# Side-chain replacements in a minibinder for a Mycobacteroides abscessus DNA binding domain

The target was the excisionase family DNA binding domain from Mycobacteroides abscessus.

Target sequence: MTTASDIRHAHHEAGHAVAAVHRGGFVQEVQLAGDDPDDIGYVKHWSSPANAPFVTFAGPWAEAKWDTMTEPDTTMDEALDLAWAENCDGDTDKYNALVDQLQAAADELGLGPIGAAWETDWQDELDELWPWIRCVAAELLDGVVVDHERIVAAKERAERAQRVPHARPAPVAREPELLTRAAAARRLGVAPRTVTRLIAEGRLRTETVDGKVFTRPEWIAEAKAAGLGGRGDWRVPAGMLTVSQAAARAGVSQDRVRAAIETGVLVAHRGGTEKRTVWGIRVEDLDGWVTERAA

Starting binder sequence: MIRFDRYEFNIENMTIDQLKILVAAYAAEFRRAEEQNPSEEVKEIEEEFIEAVKKLAEAIKNGGEEEVRELVKEILKIMEEAGFPLRFP

A model of the two together, with the target as the first chain:
């Protein structure tokens, strides 16, 4: 039985596969979980080292994009924060390592900062690829082991689908009282990734519907009463970047951005409460920091 | 056209930051190759690459986008001659 989690995962793997082919790479095969019940799927591909960060980002991005289509009240920023947190032992760590390696190489060569608008420009590029990603995900959900030729062929089908309006995917049918993880984060006053952590630690009770995780207002109230909530808005004002967005734009890891904020070399705006810090970074301050690092 | 013709086709549409990423990625490949299998051939190719990158860095400072793109194409030719990591089918 295909669950919402299976569908999200199919888009994640299709994101990798399409991104690789789009940037001139080769995909030997893509499949979802096979005969091994512990396998969640994989992409075997080759990409130029220059494209590895983009291809790595495309998986979590496609996952997040899908979530915004099936959870209308979830923003792309919230969905990306959740996707990065859910992939911290995989694509997130790989992405951060790749970005750090590339910036170190650029520093040695005197090229200056390499990462302005990585995440933003790449999101625009991936948005253009979304119909193609959807077609490949559909094949994966049909149980097809997808190879390079099938991905290339899917592009033409995707282009035809763009010319004809088609229905948005239906959200998971659920009781009105059930809240998405993003809505829970807003009510708790924490980042979406904190909700993921609380769920993983068993500190926020949840209900799974069709493989998708929800929670309830009364369980959020219990978490607040237990002191698990924040008092601030994790979101930053319009025109400011999150740590994740700043890292992507600067071409560095999130840890490096946080370290720069902590040492005071990167100007950031404190949000949240005195006990919880949510950083907002102005684009001009980030770009200035990137320029000074290159000097 | 050879494999980096896709890069040349994309090179005309790539931002300066994307071009920096491309060059930085190949520099990382030279370092990795030299660390794993040091040889005079790899070092000589790396030296040629570094010289081309110095010109690129100067062109970037001067804001000459056409010169930057031409220098990136030259760097890719060095990589092709070296047989460096363009083994995509």
């Amino acid at each position: 039985m295909t669950t919402a989690s299976d569908i999200r995962h199919a888009h994640h793997e299709a994101g990798h596969a399409v991104a690789a082919v789009h940037r001139g790479g080769f995909v030997q095969e893509v499949q979802l979980a096979g005969d091994d019940p512990d396998d969640i799927g994989y992409v075997k591909h080759w990409s130029s080292p220059a494209n590895a960060p983009f291809v790595t980002f495309a998986g979590p991005w496609a996952e997040a994009k899908w979530d915004t289509m099936t959870e209308p009240d979830t923003t792309m920023d919230e969905a990306l924060d959740l996707a990065w947190a859910e992939n911290c032992d995989g694509d997130t760590d790989k992405y951060n390592a790749l970005v750090d390696q590339l910036q170190a190489a650029a520093d040695e060569l005197g090229l200056g900062p390499i990462g302005a608008a990585w995440e933003t420009d790449w999101q625009d590029e991936l948005d253009e690829l979304w119909p193609w990603i959807r077609c490949v995900a559909a094949e994966l959900l049909d149980g097809v082991v997808v190879d390079h030729e099938r991905i290339v062929a899917a592009k033409e089908r995707a282009e035809r689908a763009q010319r004809v309006p088609h229905a948005r995917p239906a959200p998971v049918a659920r009781e009105p009282e059930l809240l998405t993880r993003a809505a829970a984060a807003r009510r708790l006053g924490v980042a979406p990734r904190t909700v993921t952590r609380l769920i993983a630690e068993g500190r926020l009770r949840t209900e799974t519907v069709d493989g998708k995780v929800f929670t309830r207002p009364e369980w959020i109230a219990e978490a607040k009463a237990a002191g698990l909530g924040g008092r601030g808005d994790w979101r930053v004002p319009a025109g400011m970047l999150t740590v994740s967005q700043a890292a992507a734009r600067a071409g560095v890891s999130q840890d490096r951005v946080r370290a720069a904020i902590e040492t005071g070399v990167l100007v950031a705006h404190r949000g949240g409460t005195e006990k919880r810090t949510v950083w907002g970074i102005r684009v001009e301050d980030l770009d200035g920091w990137v320029t000074e690092r290159a000097a | 056209m050879i494999r980096f013709d896709r890069y040349e086709f994309n090179i005309e549409n790539m931002t300066i930051d994307q071009l920096k990423i491309l060059v930085a990625a190949y520099a990382a490949e030279f370092r990795r190759a030299e660390e794993q299998n040091p040889s005079e051939e790899v070092k000589e190719i790396e030296e040629e690459f570094i010289e081309a990158v110095k010109k690129l860095a100067e062109a970037i400072k001067n804001g000459g986008e056409e010169e930057v793109r031409e220098l990136v194409k030259e760097i890719l030719k060095i990589m092709e001659e070296a047989g460096f990591p363009l083994r995509f089918p």

All structures and outcomes described here were predicted by computation, and none was measured in an experiment.

## Helix 2 and its neighbours

The first variant was K20E+L22Y. Binder Lys20 had hydrogen-bonded to the backbone of target Leu111 and Pro113 and lain against Leu111 and Ile114, while binder Leu22 met target Ala50. Computed binding went down sharply, and the starting design remained the parent sequence. The complex could not be modelled reliably. Glutamate cannot donate hydrogen bonds to backbone carbonyls as lysine does, a plausible cause, although the bulkier tyrosine may have contributed.

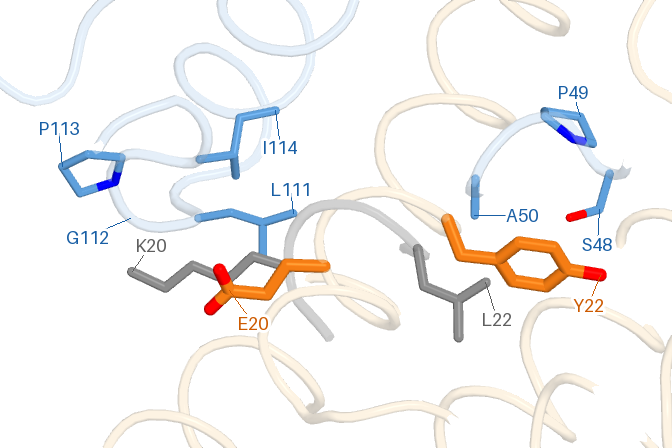
Close-up of K20E+L22Y with target Ala50, Leu111, Pro113 and Ile114, showing old side chains in gray, new ones in orange and target residues in blue. In every panel, a dashed line is a polar contact in that particular model; the discussion ignores those that don't recur across predictions.

In A27L+R32M, binder Ala27 had rested on target Leu109, and binder Arg32 had grazed target Gln101. This variant ranked worse and was dropped. Leu27 reached target Ala105, Glu108 and Leu109, Met32 brushed Pro49, and the binder moved on the target, bringing its Ala24 against Ala105. The added contacts did not explain the decline.

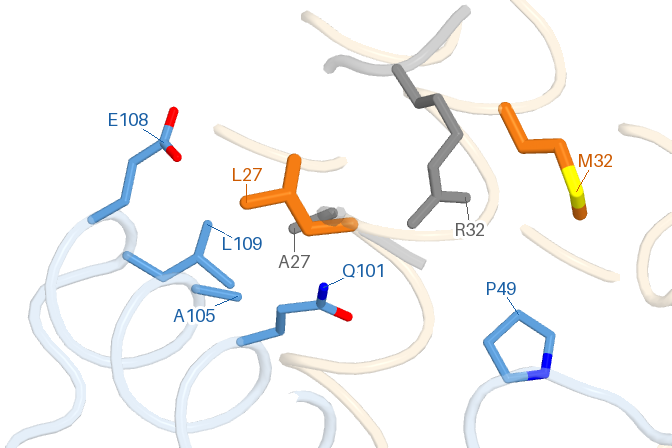
Close-up of A27L+R32M with target Pro49, Gln101, Ala105, Glu108 and Leu109.

D17A+A25V+A27R changed binder Asp17, loosely associated with target Pro113 and Ile114, along with Ala25, seated on target Pro49 and Ala50, and Ala27, on target Leu109. The combination was predicted to diminish binding and was not kept. Val25 additionally met target Leu102, Arg27 added Ala105 and a salt bridge to Glu108, and the backbone of Ala17 hydrogen-bonded to Glu262. Crowding by the branched valine may have outweighed these gains.

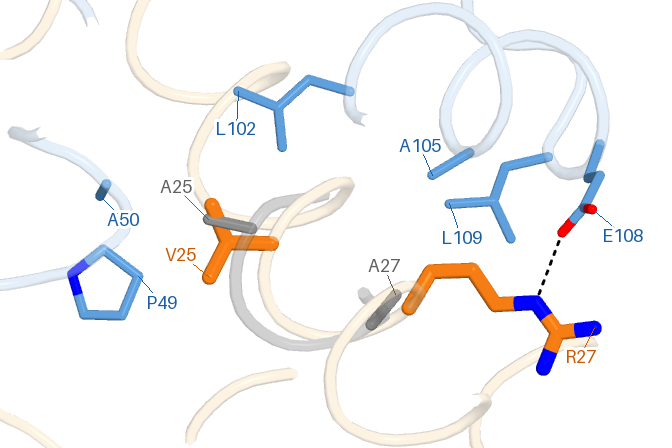
Close-up of A25V and A27R with target Pro49, Ala50, Leu102, Glu108 and Leu109.

A25Q+I60L altered the same binder alanine beside target Pro49 and Ala50, plus Ile60 in helix 3, which had skimmed target Leu111. It ranked far worse than the parent sequence, which stayed in place. No dependable binding arrangement emerged. A long, polar glutamine probably suited the tight nonpolar site poorly, though its effect was not isolated.

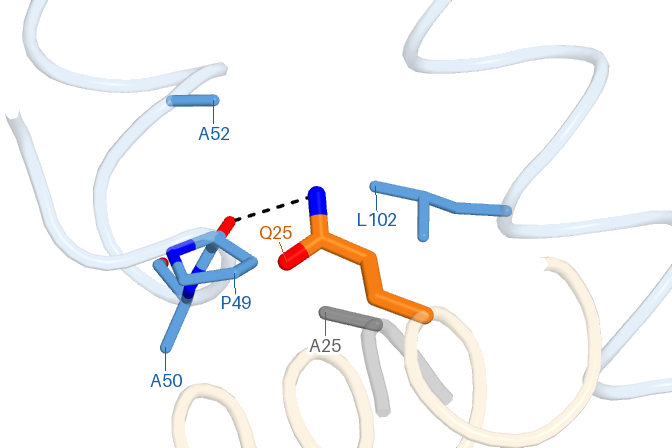
Close-up of A25Q with target Pro49, Ala50, Ala52 and Leu102.

K20P+L22K+A24L+I60E replaced binder Lys20 at the target's Leu111 loop, Leu22 at target Ala50, Ala24 at target Leu102 and Ala106, and Ile60 near target Leu111. Computed binding fell steeply, and the variant was discarded. The binder's placement became uncertain, with several possible causes: proline disrupts helices and lacks lysine's amino group, leucine needs more room than alanine, and two hydrophobic residues had become charged.

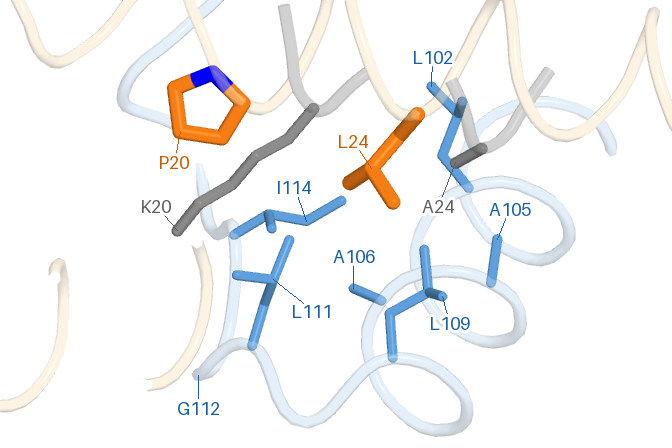
Close-up of K20P and A24L with target Leu102, Ala106, Leu111 and Ile114.

In A25G+Y26Q+R32Y+A57T, binder Ala25 had lain on target Pro49 and Ala50, and Tyr26 had no lasting target contact. Binder Arg32 had been marginally in touch with target Gln101, and Ala57 with target residues 109 to 111. The variant ranked worse and was set aside. Gly25 only grazed the target, Gln26 and Tyr32 stayed clear, and Thr57 hydrogen-bonded to the backbone of target Leu109. The binder shifted and its Lys20 left target Ile114, which may have mattered, but no single replacement could be blamed.

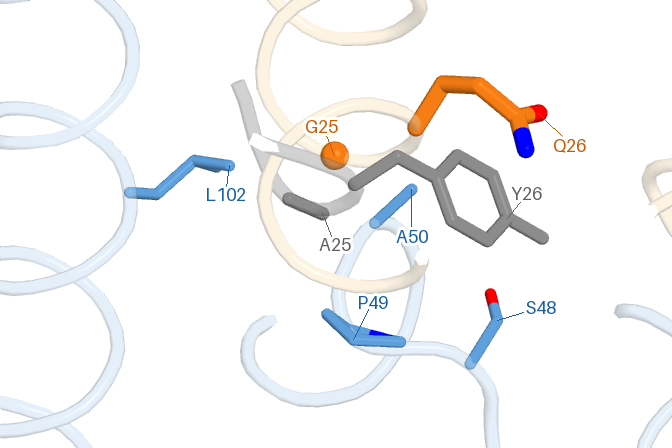
Close-up of A25G and Y26Q with target Ser48, Pro49, Ala50 and Leu102.

## The face of the target helix from Gln101 to Leu109

A28I+K55E involved binder Ala28, which had only just reached target Ala105, and Lys55, which had no stable target partner. The pair was predicted to boost binding and became the parent sequence. Ile28 nestled against target Gln101, Leu102 and Ala105. Elsewhere in the binder, Ile21 gained target Leu102, Ala24 gained Ala105, and Tyr7 gained His22. Since Glu55 stayed off the target, the likeliest explanation was that isoleucine filled a hydrophobic space that alanine had left open.

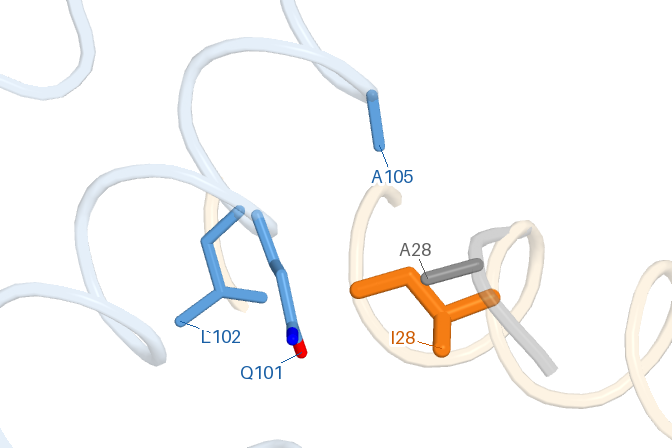
Close-up of A28I with target Gln101, Leu102 and Ala105.

A25E+A27Y exchanged the binder alanines next to target Pro49 and Leu109, respectively. Computed binding went down markedly, so neither replacement was retained. Glu25 lay against target Pro49 and Leu102, while Tyr27 covered Ala105, Glu108 and Leu109 and hydrogen-bonded to Glu108. Binder Leu22 regained target Ala50, but Ala24 lost Ala106, and Tyr7 lost His22 and Arg23. Placing a carboxylate among nonpolar groups was probably costly, and the added bulk may have unseated the helix.

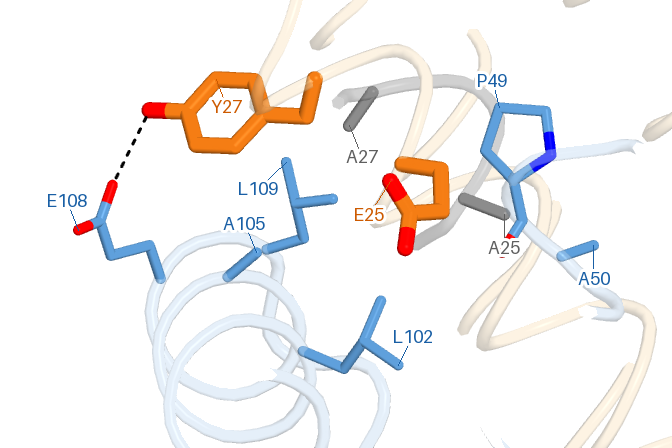
Close-up of A25E+A27Y with target Pro49, Leu102, Ala105, Glu108 and Leu109.

Of the binder residues changed in R3G+A27L+E46Y+K61R, only Ala27 had a consistent partner, target Leu109. The variant ranked better, and all four replacements were carried forward. Leu27 spanned target Ala105, Glu108 and Leu109, Tyr46 brushed Glu108, Arg61 brushed Gly110, and Gly3 remained away from the target. Binder Phe9 picked up target Ala50 and Gln18 hydrogen-bonded to Asp121, while Tyr7 left His22. Leucine's wider nonpolar coverage plausibly helped, but A27L had also appeared in a variant that ranked worse, so any benefit seemed to depend on the accompanying residues.

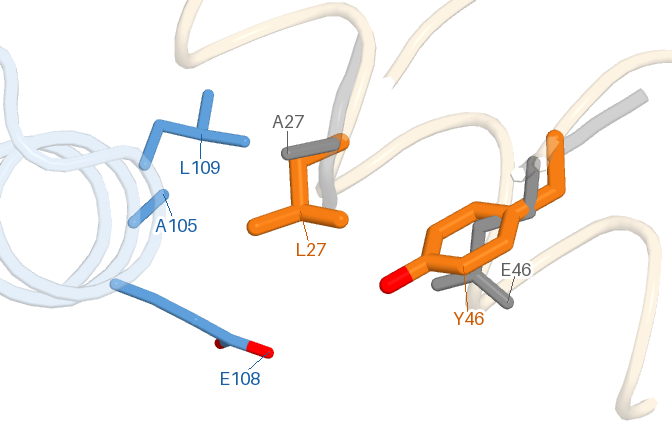
Close-up of A27L and E46Y with target Ala105, Glu108 and Leu109.

## The rim and the surface around target Trp118

In D5G+R32A, binder Asp5 had shared a backbone-to-backbone hydrogen bond with target Gly24, and Arg32 had lightly touched target Pro49. These replacements were predicted to diminish binding and were rejected. Gly5 kept only a faint contact with target Gly24, Ala32 had none with the target, and binder Phe9 lost Ala50. A more flexible glycine may have loosened the loop that supplied the hydrogen bond.

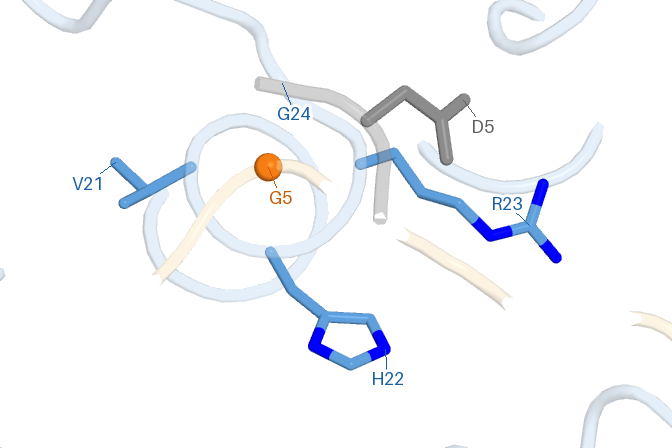
Close-up of D5G with target Val21, His22, Arg23 and Gly24, with the old binder superimposed on the new pose.

I21T+A25G+R31K changed three residues of binder helix 2. Ile21 had contacted target Leu102, Ile114 and Trp118, Ala25 had met Pro49 and Ala50, and Arg31 had formed a salt bridge with Glu108. Computed binding went up, making this the new parent sequence.

Thr21 sat against target Ala50 and Trp118 and hydrogen-bonded to the latter, Gly25 made only light contacts, and Lys31 preserved the salt bridge. Binder Asp17 gained hydrogen bonds to target Trp118 and the Gly115 backbone. The binder's Tyr7, Phe9 and Gln18 gave up target Arg23, Ala50 and Asp121, respectively. Smaller residues may have let the helix settle into this polar network, although glycine at position 25 had earlier been part of a variant that ranked worse.

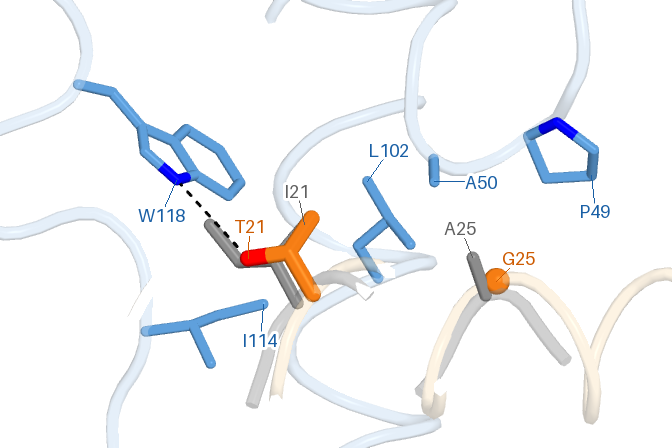
Close-up of I21T and A25G with target Pro49, Ala50, Leu102, Ile114 and Trp118.

N10E+R87E concerned two binder residues without persistent target contacts. The ranking was essentially unchanged, and the parent sequence was kept. Glu10 remained free, while Glu87 lay against target Trp46 and hydrogen-bonded to Ser48. Such a bond at the rim may offer little over hydrogen bonding to water.

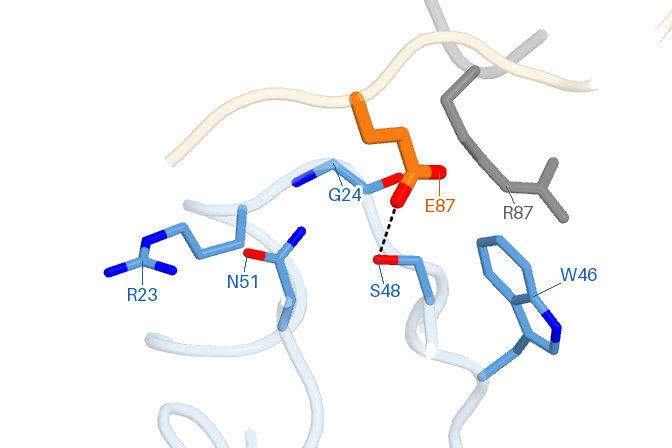
Close-up of R87E with target Trp46, Ser48 and Asn51, with the old binder superimposed on the new pose.

## The centre of helix 2

In I2T+G25L+E29D+I50Y, binder Ile2 had been clear of the target, Gly25 had skimmed target Pro49, Ala50 and Leu102, Glu29 had rested on Pro49, and Ile50 had grazed Leu109. The variant ranked far worse and went no further. Leu25 pressed against all three of glycine's target neighbours, Tyr50 met Leu109, and Thr2 and Asp29 had no regular partner. Binder Thr21 gained target Leu102 and Arg61 gained Thr263, but Ile28 lost Pro49. Leucine may have acted as a wedge, consistent with the decline in every variant that made position 25 larger than alanine.

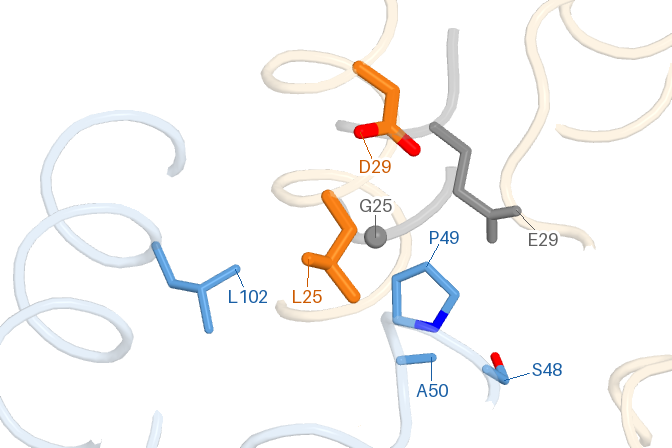
Close-up of G25L and E29D with target Ser48, Pro49, Ala50 and Leu102.

A24G+L27V trimmed binder Ala24, which had fitted against target Ala105 and Ala106, and Leu27, which had covered Ala105, Glu108 and Leu109. This was predicted to diminish binding greatly, and the parent sequence stood. Gly24 retained only weak contacts, and Val27 no longer reached target Glu108. Binder Asp17 lost its hydrogen bond to target Trp118, Val23 left Leu111, and Phe49 left Leu109, despite new contacts from binder Tyr7, Asp17 and Ile50. Thinner hydrophobic packing was a likely cause, and both new residues also favor helices less than the old ones.

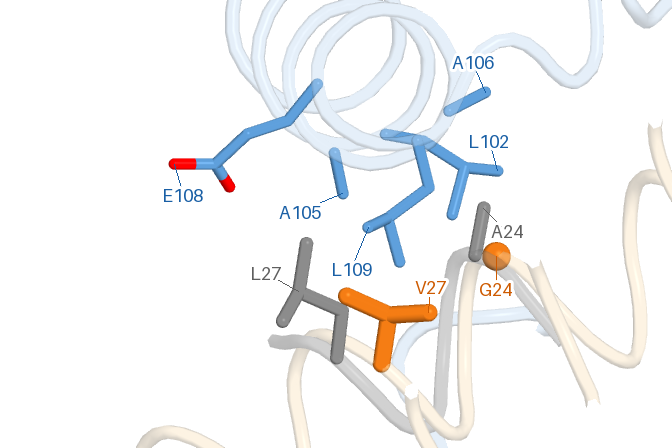
Close-up of A24G+L27V with target Leu102, Ala105, Ala106, Glu108 and Leu109.

## The binder's outer surface and loops

G3D+R32E+N62E+R87E added acidic groups at binder positions that had been off the target, apart from Arg32's slight contact with target Pro49 and Gln101. Computed binding stayed about level, and the variant was not adopted. The binder shifted, and its Glu87 met target Trp46 and hydrogen-bonded to Ser48, including its backbone. The other new residues did not engage the target. The result suggested that Arg32 was dispensable here and that the Ser48 bonds again added little.

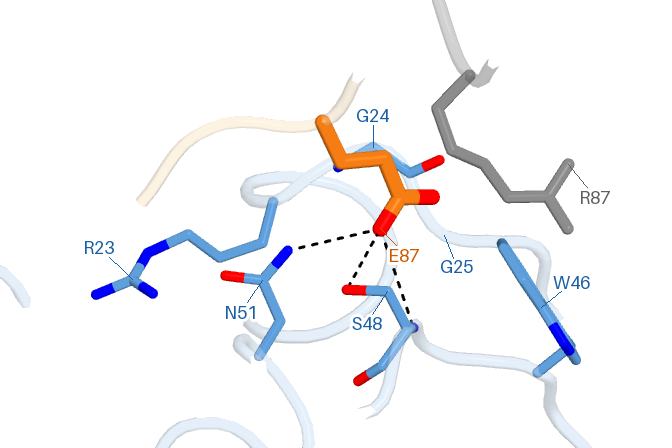
Close-up of R87E with target Gly24, Trp46, Ser48 and Asn51, with the old binder superimposed on the new pose.

N62E+G83E replaced a binder helix 3 residue and a loop residue, neither in regular contact with the target. The variant ranked about the same and did not displace the parent sequence. Both glutamates stayed outside the interface, presumably explaining the lack of effect.

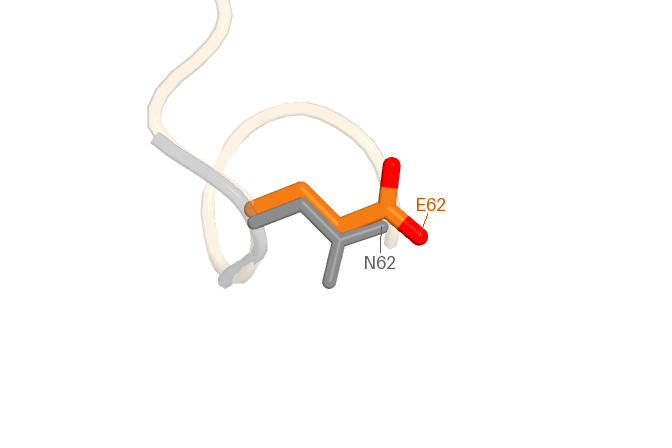
Close-up of N62E, with no target residue near enough to be drawn.

E55R+R69K likewise changed binder residues that had stood apart from the target, in helices 3 and 4. Predicted binding hardly moved, and the parent sequence was retained. Neither new side chain found a target partner. The tolerated charge reversal at position 55 supported the inference that A28I had driven the earlier gain from A28I+K55E.

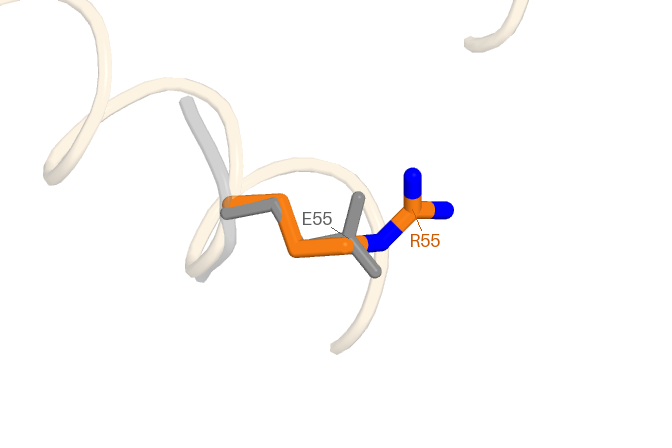
Close-up of E55R, with no target residue near enough to be drawn.

## The resulting interface

The best design carried R3G+I21T+A25G+A27L+A28I+R31K+E46Y+K55E+K61R. It ranked far better than the starting design, and its interface was predicted with confidence.

Final binder sequence: MIGFDRYEFNIENMTIDQLKTLVAGYLIEFKRAEEQNPSEEVKEIYEEFIEAVKELAEAIRNGGEEEVRELVKEILKIMEEAGFPLRFP

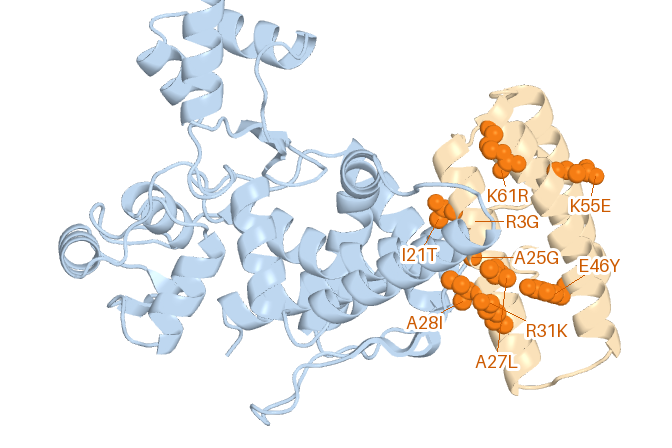
The whole final complex, with the target in pale blue, the binder in pale orange and side chains that differ from the start as orange spheres.

The predictions favored a helix with closely matched nonpolar side chains at its centre. Binder Ile28 filled the space among target Pro49, Gln101, Leu102 and Ala105, and Leu27 covered Ala105, Glu108 and Leu109. Binder Val23 and Leu56 enclosed target Leu111, while Phe49 and Val53 met Leu109. Position 24 appeared to need alanine against target Ala105 and Ala106, and position 25 glycine or alanine beside target Pro49 and Ala50.

Around this core, the models favored polar residues with specific partners: binder Lys20 for the backbone of target Leu111 and Pro113, Asp17 for Gly115 and Trp118, Thr21 for Trp118, and a positive side chain at position 31 for Glu108. Binder Glu29 supplied a further contact with target Pro49.

Because replacements were always made in groups, individual preferences remain inferences. With that caveat, the predictions argued against removing binder Lys20, resizing Ala24, placing anything larger than alanine at position 25, or loosening the loop at Asp5. Adding charges away from the interface or rim contacts with target Ser48 brought no clear computed benefit.